Student: The target is the Asp23/Gls24 family envelope stress response protein from Lawsonella.

Target sequence: MTTVPFTLTDDLAAQLAAAVSQVPGVDHLDGGRFGETSTYTPTGIVKGISYDADTRRIRVAIAVRWPHNLIKVAQAVRRALYRGVPVPIDVYINDLVVPAAESHT

Starting nanobody, numbered sequentially: QVKLQESGGGLVQPGGSLRLSCASSVPVSSFSVVGWYRQAPGKQRELVAGISSRGNTAYADSVKGRFTISRDDAKNTVFLQMNSLTTEDTAVYYCNAIENVRGILQDYWGQGTQVTVSS

The two are predicted to dock like this:
Amino acid sequence: MTTVPFTLTDDLAAQLAAAVSQVPGVDHLDGGRFGETSTYTPTGIVKGISYDADTRRIRVAIAVRWPHNLIKVAQAVRRALYRGVPVPIDVYINDLVVPAAESHT
Amino acid sequence: QVKLQESGGGLVQPGGSLRLSCASSVPVSSFSVVGWYRQAPGKQRELVAGISSRGNTAYADSVKGRFTISRDDAKNTVFLQMNSLTTEDTAVYYCNAIENVRGILQDYWGQGTQVTVSS
Repeated sequence: MTTVPFTLTDDLAAQLAAAVSQVPGVDHLDGGRFGETSTYTPTGIVKGISYDADTRRIRVAIAVRWPHNLIKVAQAVRRALYRGVPVPIDVYINDLVVPAAESHT
Repeated sequence: QVKLQESGGGLVQPGGSLRLSCASSVPVSSFSVVGWYRQAPGKQRELVAGISSRGNTAYADSVKGRFTISRDDAKNTVFLQMNSLTTEDTAVYYCNAIENVRGILQDYWGQGTQVTVSS
């Protein structure tokens, strides 16, 4: 059991993405301009989540909603995920977004 | 080592304008977000304006329409143009830059520049 290398399965990637989307201040998961932070699965693409097998780290990339504190949002994302995986999680901030509802008001 | 240096602050009358500069020792294109913060005496530091590496900008409601954040990659500098200043804009203004470094978000702060709006 403990000798099996970690694999980021389709289901786990989707579960992590859902958990990230629930963190206050996360506007969306962001796969990068070229999809460089995405998990490609037989059923589709999970944007903003990837696993680097060479470093054994999960990368999570987000756009942060204004006016949330960017560092605090990133820390909250890490806290939301770290118990769910046996590898370190790196959080990247790719963009800053004004939500449409705030733009209308 | 990344160093940010603010300049352009000073004393100005209400209704006046100032342009703040944040010069970076590294390319500003390497930062994911650069922001201007301000802190008036006895108050919490507040985010005033931000610009992302993609060029998206955001502003606090109190400055929207009066302040403009911009980035000049050739000069490694981020600017804050401040127009129609009021006494409520009196504060120390700080530049903050965020860089993604292998999942450890690094933020860097300048020393601050004083803006005083007084008649």

Tutor: All structures and outcomes here are model predictions, untested by experiment.

Student: In the binder's CDR2, Gly50 grazes target Trp66 and Leu96, while Ala58 rests against Trp66. Should I expect G50Q+A58G to boost binding?

Tutor: Yes, a boost is predicted, making this the running best. Gln50 now packs against Trp66, and Gly58 only brushes it. Position 50 may take over that contact, though the changes share the credit.

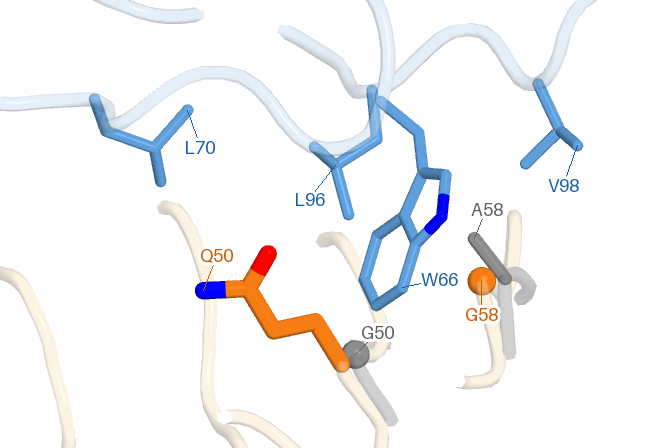
G50Q+A58G near target Trp66 and Leu96, with old side chains gray, new ones orange and target residues blue. In every panel, a dashed line is a polar contact in that particular model; the discussion ignores those that don't recur across predictions.

Student: Binder Gln50 lies against target Trp66, and binder Ser52 hydrogen-bonds to Asp95. How should Q50F+S52R rank against the running best?

Tutor: Far below it in predicted binding. No reliable pose emerges; two larger side chains may crowd this patch.

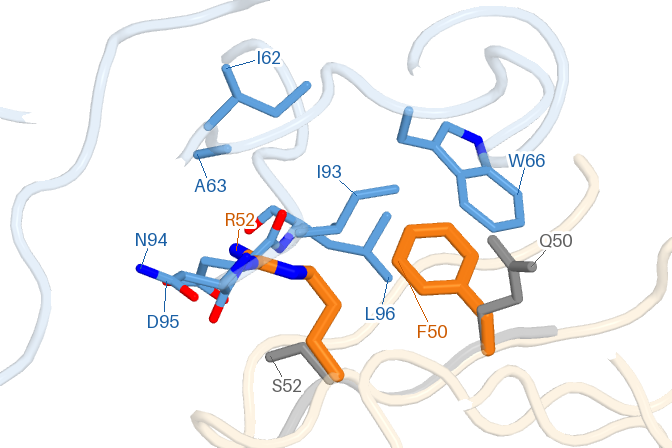
Q50F+S52R laid onto the earlier pose, near target Trp66 and Asp95.

Student: CDR3's Arg102 skims target Asp90 and Tyr92. Does R102K leave binding increased, decreased or unchanged?

Tutor: About unchanged, by prediction, so Arg102 stays. Lysine keeps both the charge and the faint contacts.

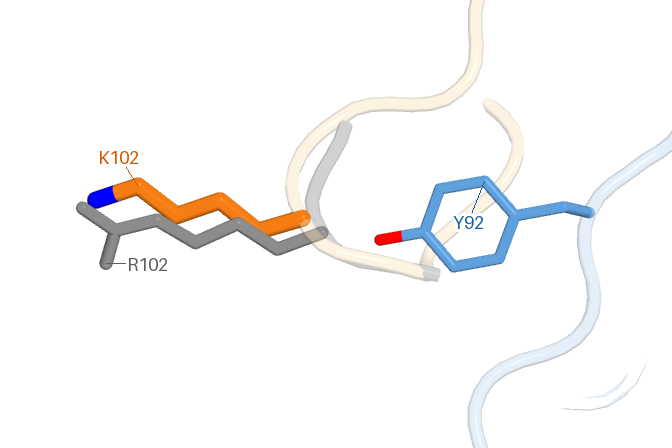
R102K beside target Tyr92.

Student: Binder Asn56 hydrogen-bonds to target Asp95, and binder Leu105 nestles against Ile71, Ala74 and Ile93. Would you expect N56Y+L105F to help engagement?

Tutor: No, it should hinder it badly. The complex cannot be modelled with confidence, and either ring might fit poorly.

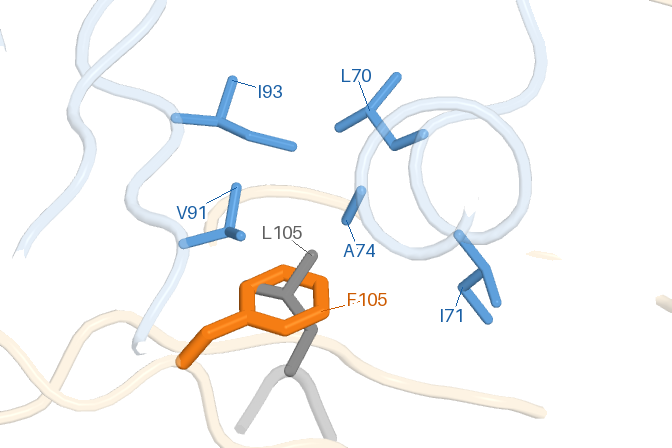
L105F near target Ile71, Ala74 and Ile93.

Student: Should I expect a boost from Q50W, replacing the binder glutamine that meets target Trp66?

Tutor: No, expect a steep decline, with no trustworthy pose. Tryptophan is probably too bulky for a space that accommodates glutamine.

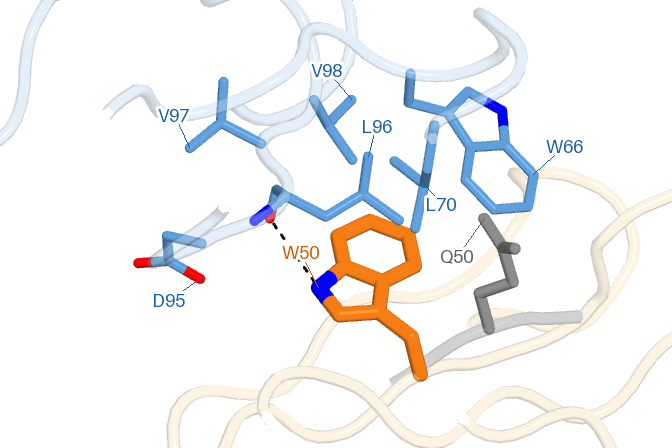
Q50W near target Trp66 and Leu96.

Student: CDR1's Val33 contacts target Leu70 and Leu96. Where does V33I+Q50G rank, with Gln50 and its Trp66 contact also involved?

Tutor: Below the running best, as modelled. Ile33 keeps valine's partners, but Gly50 hardly reaches Trp66. With glycine at 58 too, that ring is probably left poorly covered.

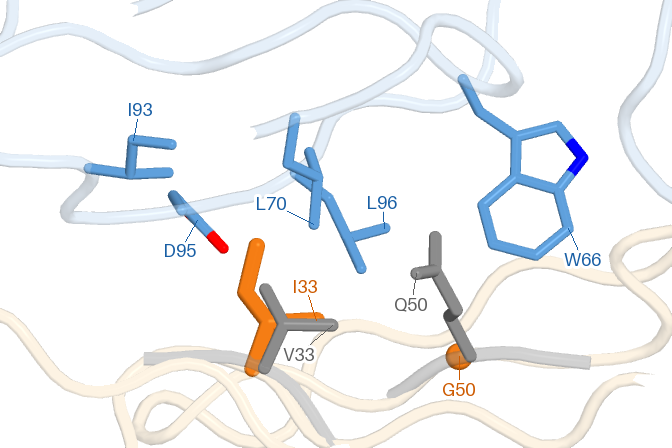
V33I+Q50G near target Trp66, Leu70 and Leu96.

Student: Binder Asn100 touches target Tyr92 and hydrogen-bonds to Val91's backbone, while binder Leu105 meets Ile71, Ala74 and Ile93. How would you classify N100W+L105Y?

Tutor: Predicted binding is greatly decreased. Trp100 lies against Tyr92 and Ile93 without the hydrogen bond, and Tyr105 retains only Ile71. Either loss could matter.

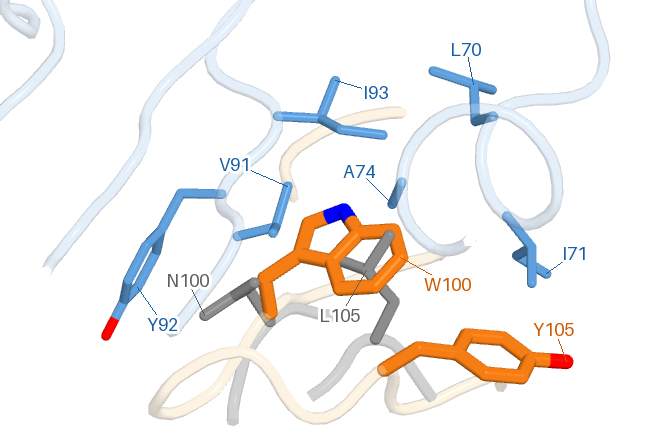
N100W+L105Y near target Ile71, Val91, Tyr92 and Ile93.

Student: Binder Gly58 is just within reach of target Trp66 and Val98, as binder Arg102 is of Asp90 and Tyr92. Would G58Y+R102V help engagement?

Tutor: No, it should hinder it severely, and no convincing pose appears. Tyrosine may lack room at 58, though Val102 could contribute.

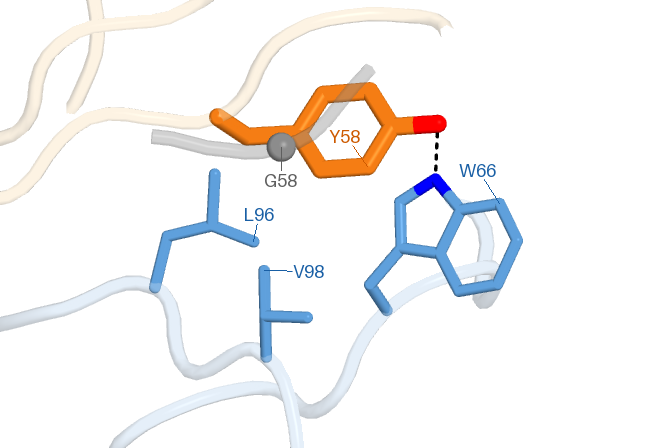
G58Y near target Trp66, Leu96 and Val98.

Student: Binder Ser52 bonds to target Asp95, and binder Gly58 borders Trp66. Should I expect S52G+G58D to boost binding?

Tutor: No, expect a large drop, with the pose uncertain. Losing serine's hydroxyl or putting a charge beside nonpolar residues could each be costly.

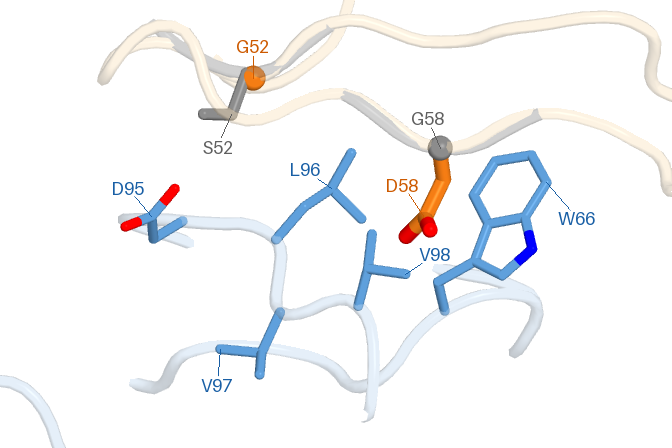
S52G+G58D laid onto the earlier pose, near target Trp66 and Asp95.

Student: Binder Val33 sits against target Leu70 and Leu96. How should V33F rank?

Tutor: Roughly level in predicted binding, so valine stays. Phe33 adds contacts with target Ile93 and Asp95, but binder Ser32 loses its hydrogen bond to Ile93's backbone, perhaps cancelling the gain.

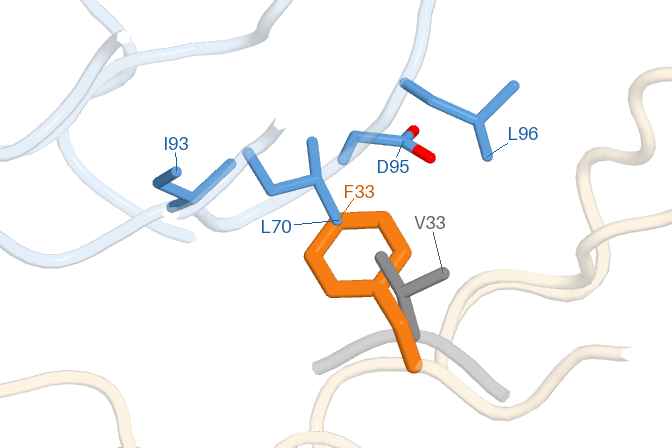
V33F among target Leu70, Ile93, Asp95 and Leu96.

Student: Binder Arg54 forms salt bridges with target Asp30 and Asp95, and binder Ser52 also bonds to Asp95. Classify S52T+R54S.

Tutor: Sharply decreased, by prediction, with no dependable pose. Serine cannot replace those salt bridges, and threonine's extra methyl may also interfere.

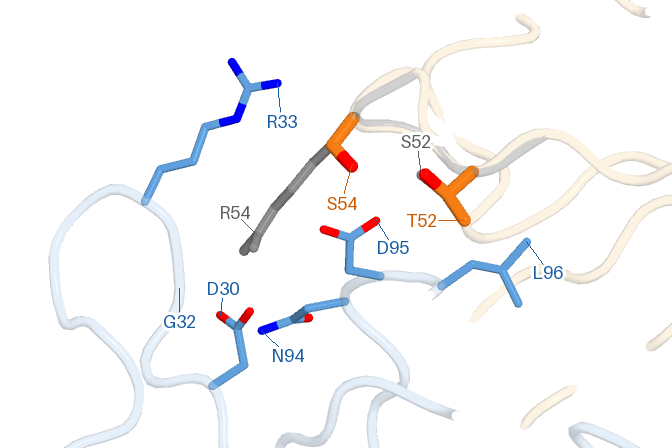
S52T+R54S laid onto the earlier pose, near target Asp30 and Asp95.

Student: Binder Thr57 brushes target Val98, and binder Arg102 brushes Asp90 and Tyr92. Would you expect T57V+R102D to help?

Tutor: Yes, it should help, and it becomes the running best. Val57 still only skims Val98, and Asp102 only Tyr92, so these contacts don't explain the gain.

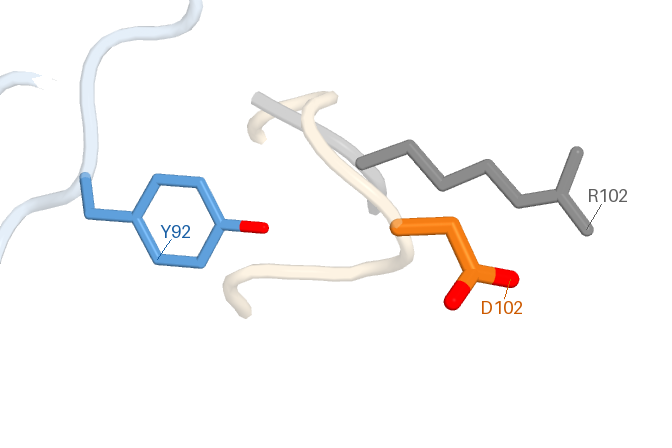
R102D beside target Tyr92.

Student: Binder Val57 grazes target Val98, and binder Leu105 now rests on Ile71 and Ile93. Should V57S+L105Y boost binding?

Tutor: No, expect a major decline. Yet Tyr105 touches more of the target, including Ala74, Val91 and Tyr92, and hydrogen-bonds to Ile93's backbone. Binder Ser32 loses its own bond there, so the ring may disturb the fit, though Ser57 could share the blame.

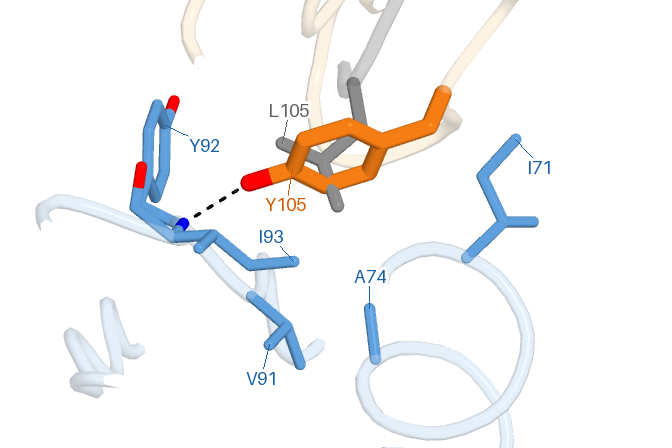
L105Y near target Ile71, Ala74, Tyr92 and Ile93.

Student: Binder Gly58 lightly touches target Trp66, Leu96 and Val98, and binder Asp102 skims Tyr92. Where does G58L+D102G rank?

Tutor: Far below the running best in predicted binding, without a credible pose. Every variant enlarging Gly58 has fared badly, suggesting tight space, but each carries a second change.

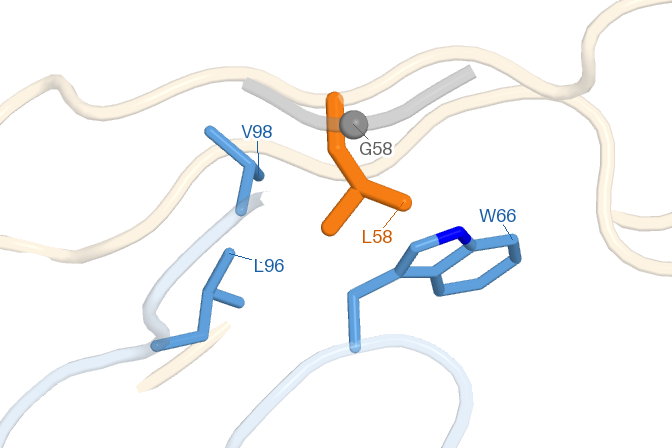
G58L near target Trp66, Leu96 and Val98.

Student: Binder Ser52 hydrogen-bonds to target Asp95, while binder Ser53 grazes Arg33 and Asn94. What is the effect of S52R+S53V?

Tutor: Computed binding is greatly decreased, and the pose is unresolved. Arginine might complement Asp95's charge but is probably too long here; valine's part is unknown.

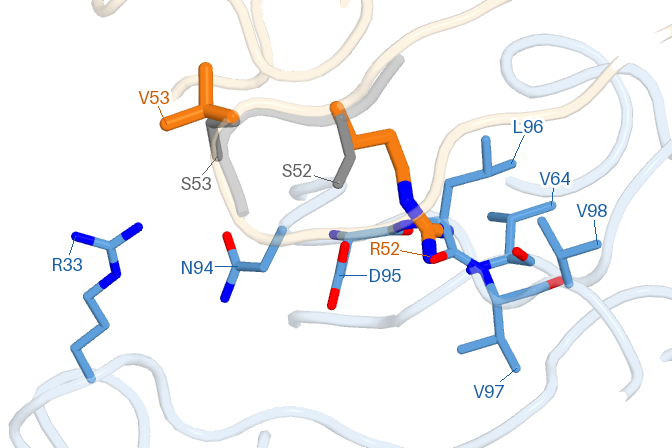
S52R+S53V laid onto the earlier pose, near target Arg33, Asn94 and Asp95.

Student: Binder Asn56 hydrogen-bonds to target Asp95 and Leu96's backbone. Would N56V help engagement?

Tutor: Yes, it should, and it is the new running best. Val56 trades those bonds for packing against Leu96, so a compact nonpolar side chain seems to suit this spot. Elsewhere, binder Val33 also meets Leu96, and binder Asp102 gains a salt bridge with target Arg59.

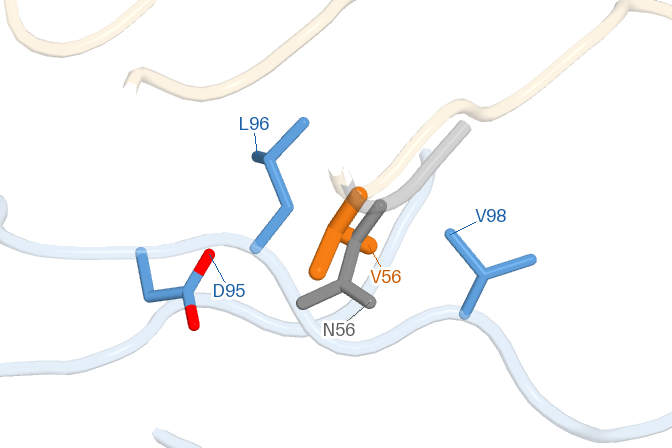
N56V near target Asp95, Leu96 and Val98.

Student: Binder Arg54 pairs with target Asp30 and Asp95, though it lies near the like-charged Arg33. Should I expect R54I to boost binding?

Tutor: No, expect a steep fall, with no reliable pose. This lone change suggests that the salt bridges outweigh any repulsion.

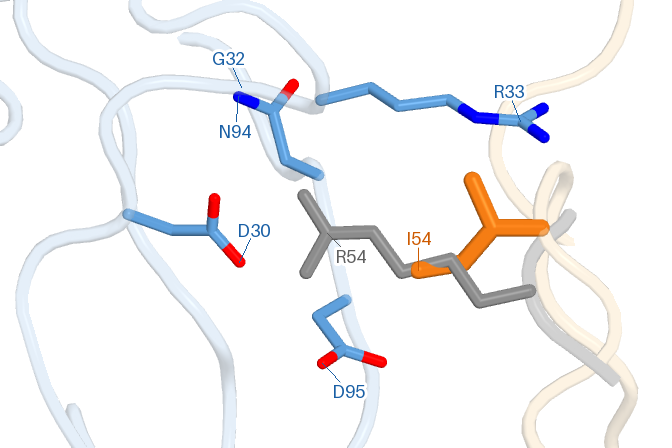
R54I near target Asp30, Arg33 and Asp95.

Student: CDR3's Ile104 makes only glancing contact with target Arg78. How should I104R rank?

Tutor: Below the running best, by prediction. Arg104 merely skims target Asp90, Val91 and Tyr92, while binder Asp102 loses its salt bridge with Arg59, a plausible cause.

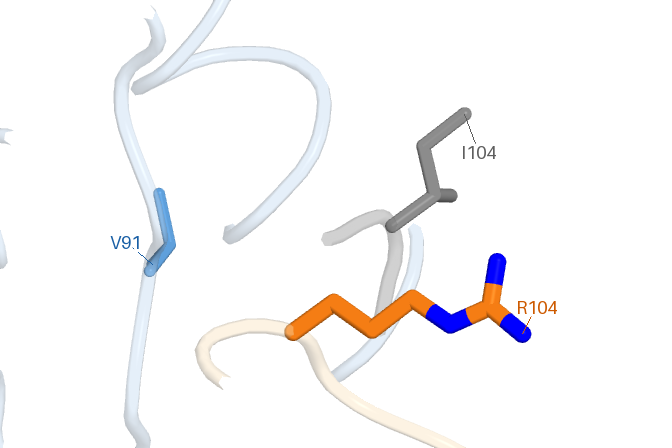
I104R near target Val91, with the old binder laid onto the new pose.

Student: Which design is best overall?

Tutor: The one carrying G50Q+N56V+T57V+A58G+R102D. It is predicted to bind far better than the starting design, with a confidently modelled interface.

Final sequence: QVKLQESGGGLVQPGGSLRLSCASSVPVSSFSVVGWYRQAPGKQRELVAQISSRGVVGYADSVKGRFTISRDDAKNTVFLQMNSLTTEDTAVYYCNAIENVDGILQDYWGQGTQVTVSS

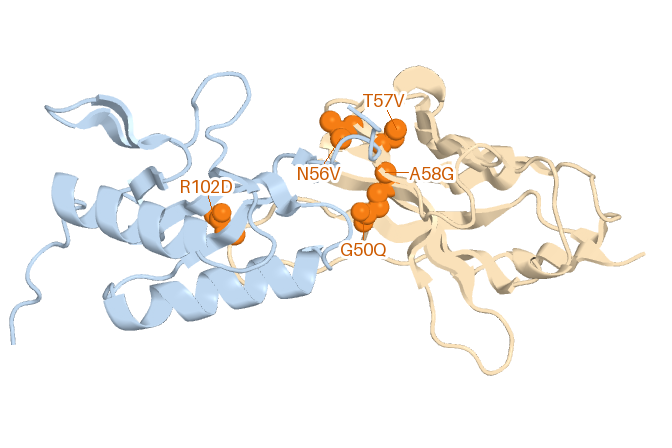
The final complex, with the target pale blue, the binder pale orange and side chains differing from the start as orange spheres.

Student: What does this target want from a binder?

Tutor: The predictions favor a positive charge at binder position 54, facing target Asp30 and Asp95, with a small hydrogen-bonding serine at 52. Around target Trp66 and Leu96, they favor glutamine at 50, glycine at 58 and valine at 56, with binder Leu47 also covering Trp66.

Nonpolar binder residues Val33, Ile98 and Leu105 together cover target Leu70, Ile71, Ala74 and Ile93, while binder Ser32 and Asn100 hydrogen-bond to Ile93's backbone. Binder Asp102 can pair with target Arg59, although its benefit is never separated from Val57's.

The predictions argue against removing Arg54, putting tryptophan at 50 or placing arginine at 104. Variants that replace Ser52, enlarge Gly58 or put a ring at 105 also fare poorly, though always alongside another change. Position 33 tolerates a ring without benefit: extra contacts alone do not make a better design.